The target is a Pseudomonas protein with an HxlR-type helix-turn-helix domain, a fold usually associated with DNA binding. The site spans several helices and a short glycine-containing loop, and mixes hydrophobic side chains with lysines and arginines.

Target sequence: MTEEHSFNDTGECHQDTAECQRVRETLARVGDKWSVLIIMRLADAPHRFNELRRVIGGISPRILTLTLRGLERDGLITRTAYDTVPPSVEYKITELGLSLKQAVILLGKWAIDNQEPVHKARELFYKRDPANKAE

Starting binder, a 91-residue miniprotein: SEEDELLLEIALLYDPKPPVFDDPYEEFPNNPEAKALLAQAEEIHDKMNAILKKVIEGKYSLEEQKAEYAKAMKLNAEVVDLYDQIEALAQ

A model of the two together, with the target as the first chain:
Amino acid sequence: MTEEHSFNDTGECHQDTAECQRVRETLARVGDKWSVLIIMRLADAPHRFNELRRVIGGISPRILTLTLRGLERDGLITRTAYDTVPPSVEYKITELGLSLKQAVILLGKWAIDNQEPVHKARELFYKRDPANKAE
Amino acid sequence: SEEDELLLEIALLYDPKPPVFDDPYEEFPNNPEAKALLAQAEEIHDKMNAILKKVIEGKYSLEEQKAEYAKAMKLNAEVVDLYDQIEALAQ
């Protein structure tokens, strides 16, 4: 006797759903400018918190804290406390973070190289329908 | 390439409206010292943005791009110091 759940239109399992969420979250990192900027800076050298503030223009301490926590949680960076006086904390990119940076750079290059055709396509889109320009 | 990375960094960093800081200004809405510091920070940030925009739009060598980026980052350090002063007024 087949179970009615074998024909369940959900078809989902919790493990597959969690994997989909992790993939979506990883792709969202590519679109988060603060995550990208932090990754790129840490690929050059490890940094302390206030050093990151100085090399990433315009980032608030709150946004920097939240973003660093997310990157650490995702395994893209590590946080190391040193036994100095006073104690110091340093952030460093991981091999996983370096691999993500490579993907980000490729997408960034595409965007830079293709900004003119995209601009022209947007101009044509708004010329075809004057209502698109009403805003 | 190193130039591709720098140009992407500059393009992402260029922001005519910087992110909203968790603003101690709301605790001191009419504090003239906080307002003066914020106005200074915004002016310096505008100078930083002008440099970044020139690099994005110009045809500079990598060495020139690095030099202009370094100038922008010195200005950013001044902005950070001003925001720290504003935050200190809220305490």
């Amino acid at each position: 006797m087949t179970e009615e759940h074998s024909f369940n239109d959900t078809g989902e399992c919790h493990q597959d759903t969690a994997e989909c969420q992790r993939v979506r979250e990883t792709l969202a990192r590519v679109g988060d400018k603060w995550s990208v900027l932090i990754i790129m800076r840490l690929a050059d050298a490890p940094h302390r918190f206030n050093e990151l503030r100085r090399v990433i223009g315009g980032i608030s301490p709150r946004i920097l804290t939240l973003t660093l926590r997310g990157l650490e949680r995702d395994g893209l960076i590590t946080r190391t406390a040193y036994d100095t006086v006073p104690p110091s904390v340093e952030y460093k990119i991981t091999e996983l973070g370096l691999s993500l940076k490579q993907a980000v750079i490729l997408l960034g290059k595409w965007a830079i190289d293709n900004q003119e055709p995209v601009h022209k396509a947007r101009e044509l889109f708004y010329k075809r329908d004057p209502a698109n320009k009403a805003e | 390439s190193e130039e591709d990375e720098l140009l992407l960094e500059i393009a992402l960093l260029y922001d005519p409206k910087p992110p909203v800081f968790d603003d101690p200004y709301e605790e001191f809405p009419n504090n003239p010292e906080a307002k003066a510091l914020l106005a200074q920070a915004e002016e310096i940030h505008d100078k930083m943005n002008a440099i970044l925009k020139k690099v994005i739009e110009g045809k500079y060598s990598l060495e020139e791009q690095k030099a202009e980026y370094a100038k922008a980052m010195k200005l950013n350090a001044e902005v950070v110091d001003l925001y720290d002063q504003i935050e200190a007024l809220a305490q």

All structures and outcomes here are model predictions, with no experimental test behind them. Mutations are always in the binder, and each variant is built on the best design so far.

The first variant combines P19A and N76D. P19, in helix 2, only grazes target W34 and G58, while N76, in helix 4, hydrogen bonds to the backbone of target R54 and G58 and rests against G57. Once both mutations are made, the predicted interaction is undermined. The model finds no reliable placement for the binder. Losing the amide's hydrogen bond donor could matter, but the two effects cannot be separated.

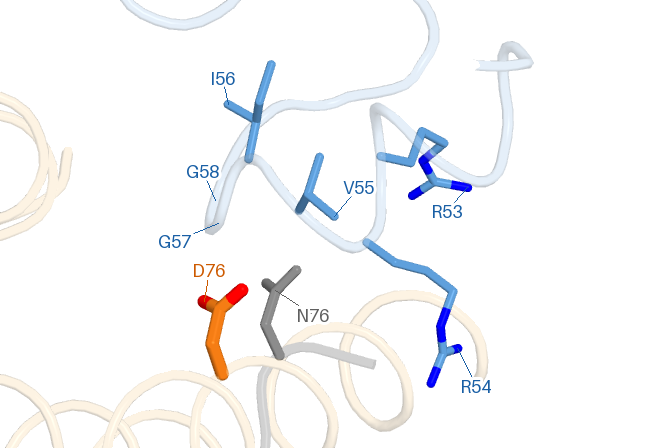
N76D beside target residues R53 to G58, with the old side chain gray, the new one orange and the target blue. Throughout, dashed lines are the polar contacts of just the one model drawn; the discussion ignores those that don't recur across predictions.

Next come Y69H and A77S, both in helix 4. Y69 lightly brushes target R41 and V55, and A77 does the same with R54. The modeled complex suggests that the pair tightens binding, and it becomes the best design so far. S77 hydrogen bonds to target R54 through both backbone and side chain, H69 has no lasting contact, and binder L12 gains a backbone hydrogen bond to target K33. The small hydroxyl is a plausible cause, though neither mutation is tried alone.

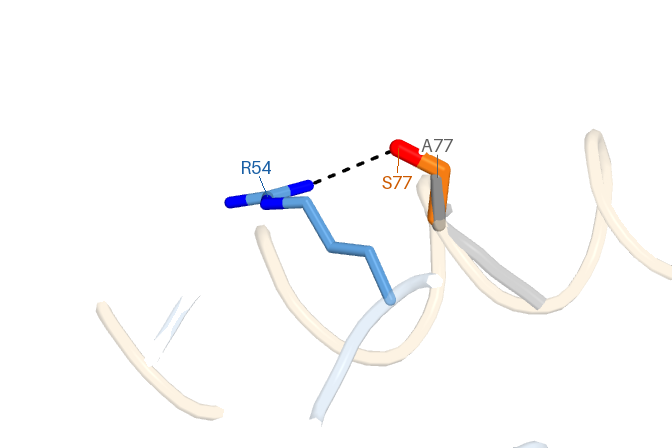
A77S next to target R54.

N76K replaces an asparagine that now hydrogen bonds to the backbone of target R53, R54 and G58. Versus the best design so far, this variant is probably the weaker binder. Lysine trades those bonds for one to the backbone of target I56, lying along I56 and G57. Binder L8 picks up target V104, but L12 loses its bond to K33. The long side chain seems a poor substitute for a compact amide.

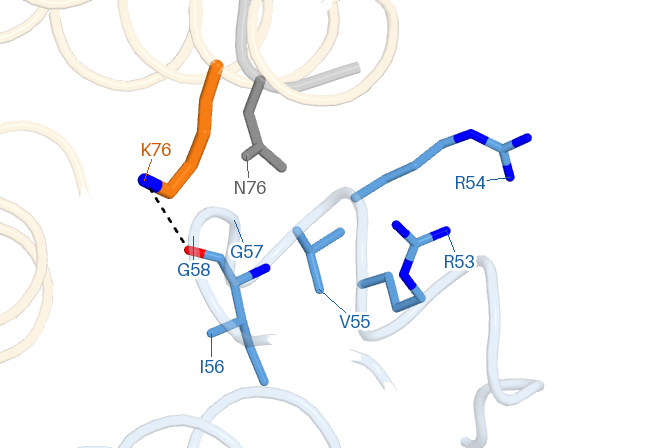
N76K with target residues R53 to G58.

N76E puts an acid in place of the same backbone-binding asparagine. With this mutation, the computed interaction is weakened. Glutamate keeps the target G57 contact and G58 bond, but loses the bonds to R53 and R54. A carboxylate cannot donate hydrogen bonds to backbone carbonyls, which likely explains the loss.

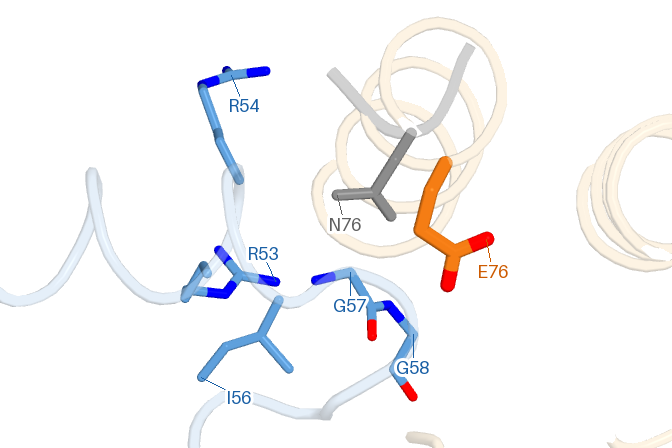
N76E with target R53, R54, I56, G57 and G58.

D81E lengthens a helix 4 acid that forms a salt bridge with target R54. The model suggests that this loosens binding. E81 keeps no stable contact with the target. The charge is unchanged, so the bridge apparently depends on aspartate's shorter reach.

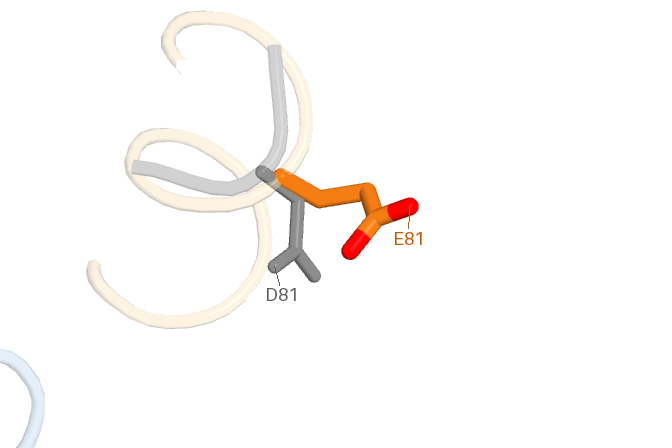
D81E, with the old binder laid onto the new pose and no target residue close enough to draw.

E5R and L8R change helix 1. E5 forms a salt bridge with target K101 and touches I105, while L8 nestles against M40, I105 and G108. This variant is probably a far weaker binder than the best design so far. No trustworthy pose emerges. Reversing a charge beside a lysine and pushing another into a hydrophobic patch could each be responsible.

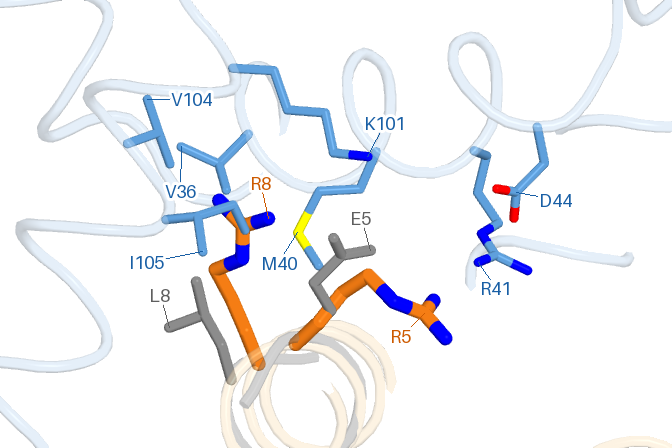
E5R and L8R laid onto the earlier design's pose, near target V36, M40, R41, D44, K101, V104 and I105.

D22E alters a helix 2 residue that pairs with target R62 in the starting design but now only skims S60 and R62. Once it is made, the predicted interaction is essentially preserved, and D22 stays. Glutamate brushes the same residues plus target I63, so both acids seem too loosely engaged for length to matter.

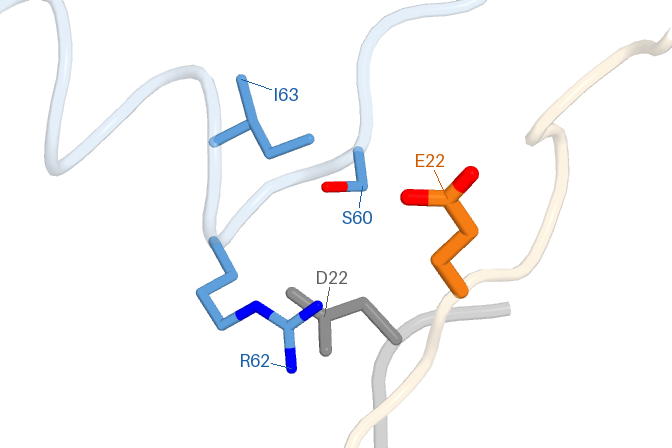
D22E near target S60, R62 and I63.

V80E replaces a helix 4 valine lying against target R53 and R54. The modeled complex points to looser binding. Yet E80 forms a salt bridge with R53, still touches R54 and hydrogen bonds to the backbone of target G58. The contacts do not explain the result, though the cost of shielding a charge from water may outweigh the new bonds.

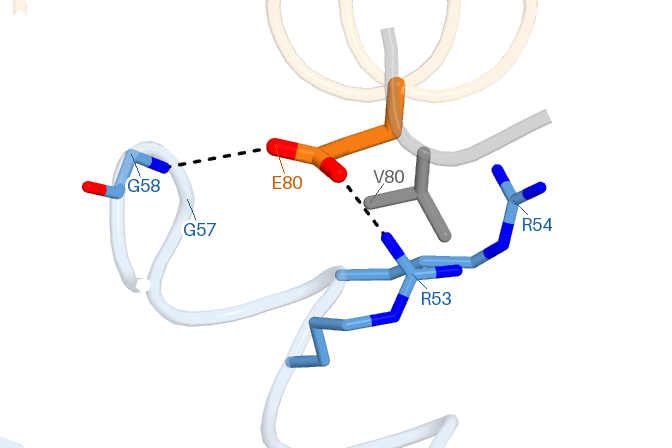
V80E with target R53, R54, G57 and G58.

E9D shortens a helix 1 glutamate that leans on target R41 and forms a salt bridge with it. Against the best design so far, this is likely the weaker binder. D9 keeps the bridge and shifts its packing to target M40, while binder E5 settles against K101. No obvious contact loss accounts for this, but aspartate is a poorer helix former and offers less nonpolar surface.

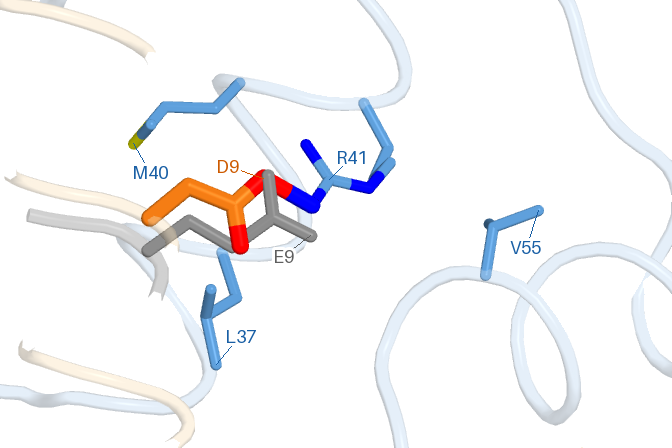
E9D among target L37, M40, R41 and V55.

N76E is now paired with S77D, replacing the asparagine bonded to the backbone of target R53, R54 and G58 and the serine bonded to R54. With both in place, the predicted interaction suffers. E76 holds only target G57 and G58, D77 hardly reaches R54, and binder L12 loses its bond to K33. N76E is unfavorable alone, so S77D's share is unclear, but an acid near an arginine evidently does not guarantee a salt bridge.

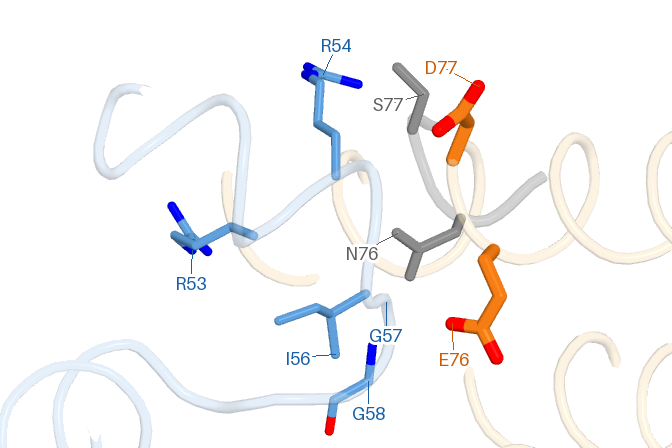
N76E and S77D with target R53, R54, I56, G57 and G58.

L13M changes a helix 1 leucine that sits against target L37. The model suggests that binding does not appreciably change, and leucine is kept. Methionine makes the same contact, as one might expect from a similarly sized hydrophobic residue.

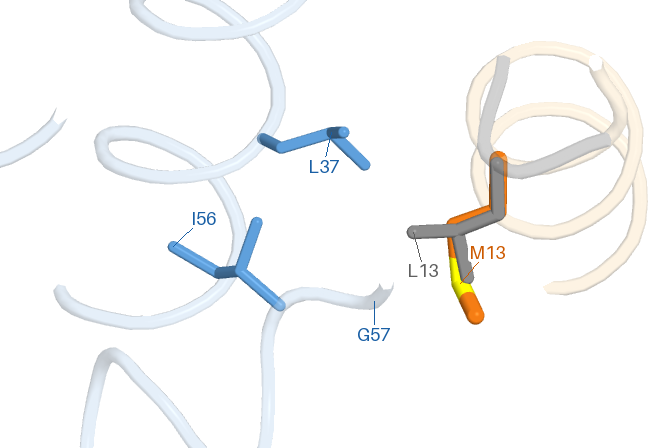
L13M near target L37, I56 and G57.

L13Q puts a polar side chain at that same contact with target L37. Versus the best design so far, this variant is probably a much stronger binder, and it takes over. Glutamine retains L37, adds target I56 and hydrogen bonds to the backbone of V55 and I56. Binder P18 also settles onto target G58, and P19 onto W34 and I63. The likely advantage is that glutamine keeps the packing while its amide satisfies backbone groups, which neither the leucine nor the methionine side chain does.

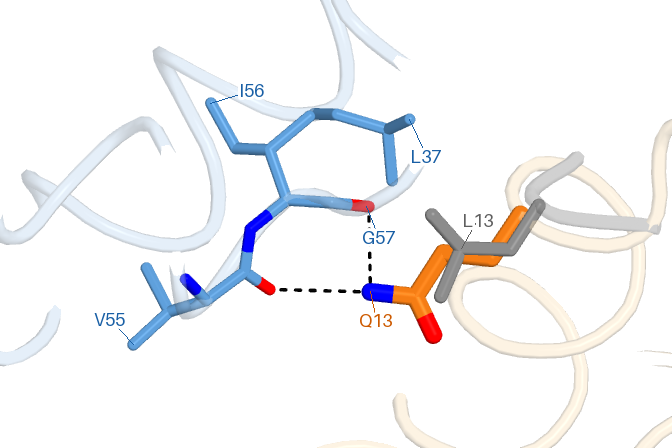
L13Q with target L37, V55, I56 and G57.

L7W and N76D come together next. L7, in helix 1, just grazes target I112, and N76 still bonds to the backbone of R53, R54 and G58. Once they are made, the predicted interaction is severely undermined. W7 does rest on I112, but D76 keeps only G57 and G58. Binder L12 loses its bond to target K33, P18 leaves G58 and P19 leaves I63. The other results at position 76 make N76D the main suspect, although tryptophan may contribute.

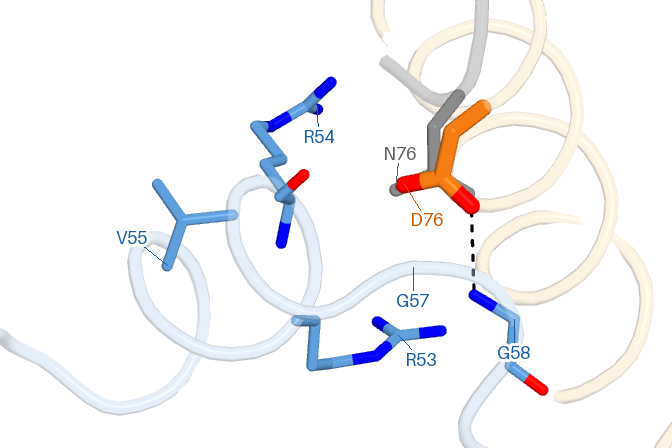
N76D with target R53, R54, V55, G57 and G58.

E9I and H45Y replace the glutamate bridging to target R41 and a helix 3 histidine that faintly touches target G58. The modeled complex suggests tighter binding, and both mutations are carried forward. I9 gives up the bridge and lies against target M40, as binder E5 now does too, while Y45 covers G58. Added nonpolar contact may be the reason, but neither mutation can be credited individually.

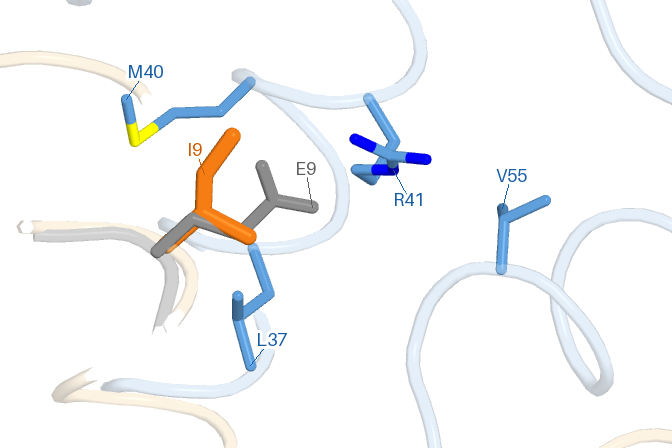
E9I among target L37, M40, R41 and V55.

D4L is combined with V20M. D4, in helix 1, forms a salt bridge with target K109, while V20, in helix 2, touches target G58 and I59 and shares a backbone-to-backbone hydrogen bond with G58. The variant is probably as good a binder as the best design so far, which stays. L4 leans on K109, and M20 loses I59 but keeps G58, including the bond, which needs no particular side chain.

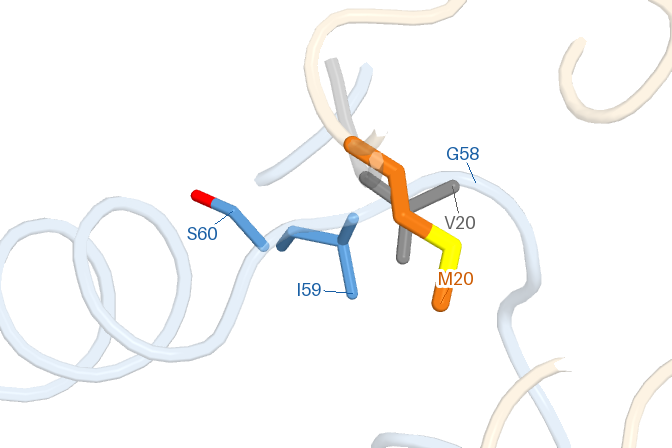
V20M beside target G58, I59 and S60.

Y60F, in a binder loop, and A67V, in helix 4, change residues with no persistent target contact. With these mutations the computed interaction is about the same, and neither is adopted. Binder L8 gains contact with target I105, but both new residues stay clear of the target, which probably explains the lack of effect.

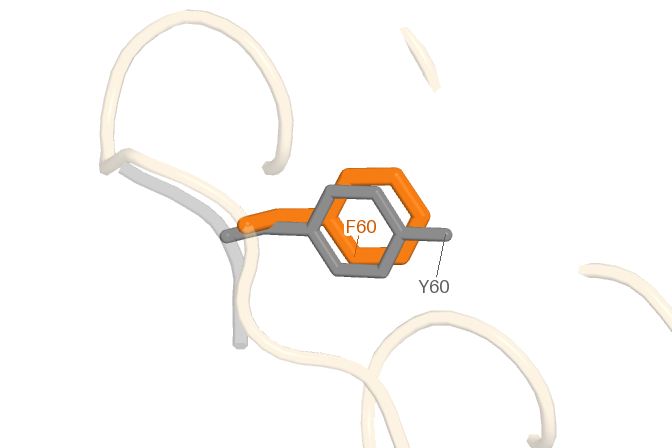
Y60F, with no target residue close enough to draw.

D4L on its own removes the acid paired with target K109. The model suggests no real change in binding, so D4 remains. Leucine lies against K109 instead, presumably along its hydrocarbon stem, and that seems an even trade for the salt bridge.

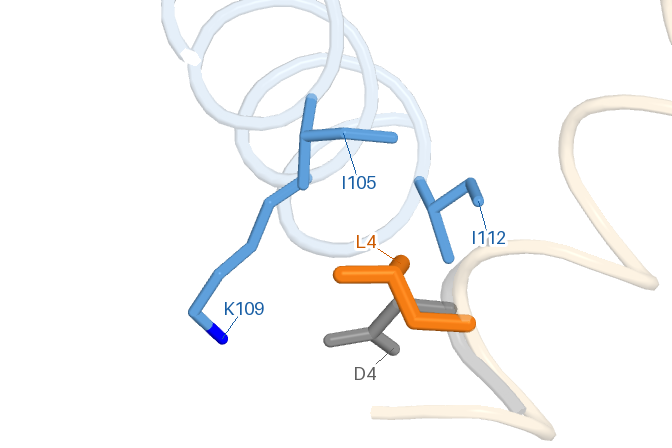
D4L near target I105, K109 and I112.

P19K with V20M replaces the proline resting on target W34 and I63 and the valine at G58 and I59. Versus the best design so far, this is probably an equally good binder, and it is not adopted. K19 makes no lasting contact, and M20 touches G58 and I59 without the backbone bond. Binder L12 loses its bond to target K33, and P18 leaves G58. The contacts do not explain why these losses cost so little.

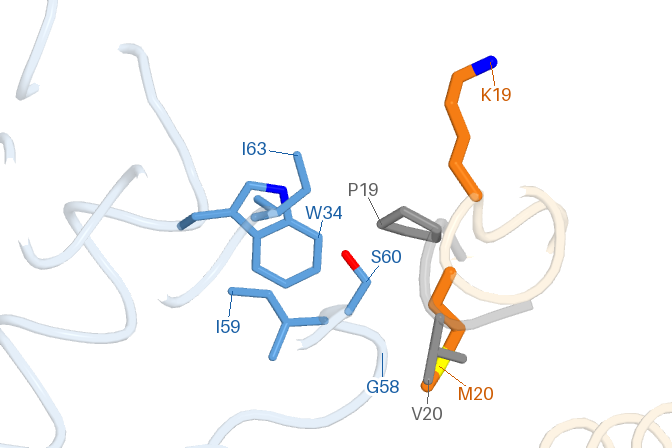
P19K and V20M with target W34, G58, I59, S60 and I63.

The best design overall carries E9I, L13Q, H45Y, Y69H and A77S. It is predicted to bind far better than the starting design, with a confidently modeled interface.

Final sequence: SEEDELLLIIALQYDPKPPVFDDPYEEFPNNPEAKALLAQAEEIYDKMNAILKKVIEGKYSLEEQKAEHAKAMKLNSEVVDLYDQIEALAQ

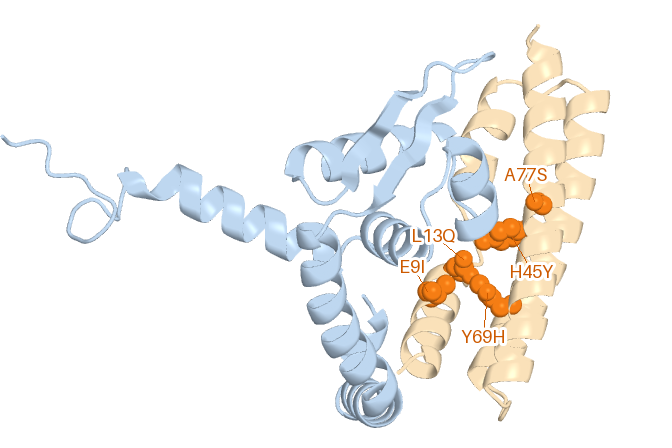
The final complex, with the target pale blue, the binder pale orange and side chains that differ from the start as orange spheres.

The predictions favor a binder that meets the target's exposed backbone from R53 to G58 with neutral amides: glutamine at binder position 13 and asparagine at 76. Along helix 4, they favor valine at 80 against target R53 and R54 and aspartate at 81 for the R54 salt bridge, supported by serine at 77 and by D84 paired with target R53. On helix 1, the favored design lays hydrophobic L8, I9 and L12 over target V36, L37 and M40, flanked by E5 and D15 pairing with target K101 and K33. Y45 covers target G58, though it, I9 and S77 each arrive with a second mutation.

Binder positions 4, 19, 20, 22, 60 and 67 look more forgiving, at least for the substitutions they tolerate here. The predictions argue against a charge at 76 or 80, a longer acid at 81, a shorter one at 9, and arginines at 5 and 8 together. Although the site is rich in positive charge, no variant that adds an acid is predicted to bind better.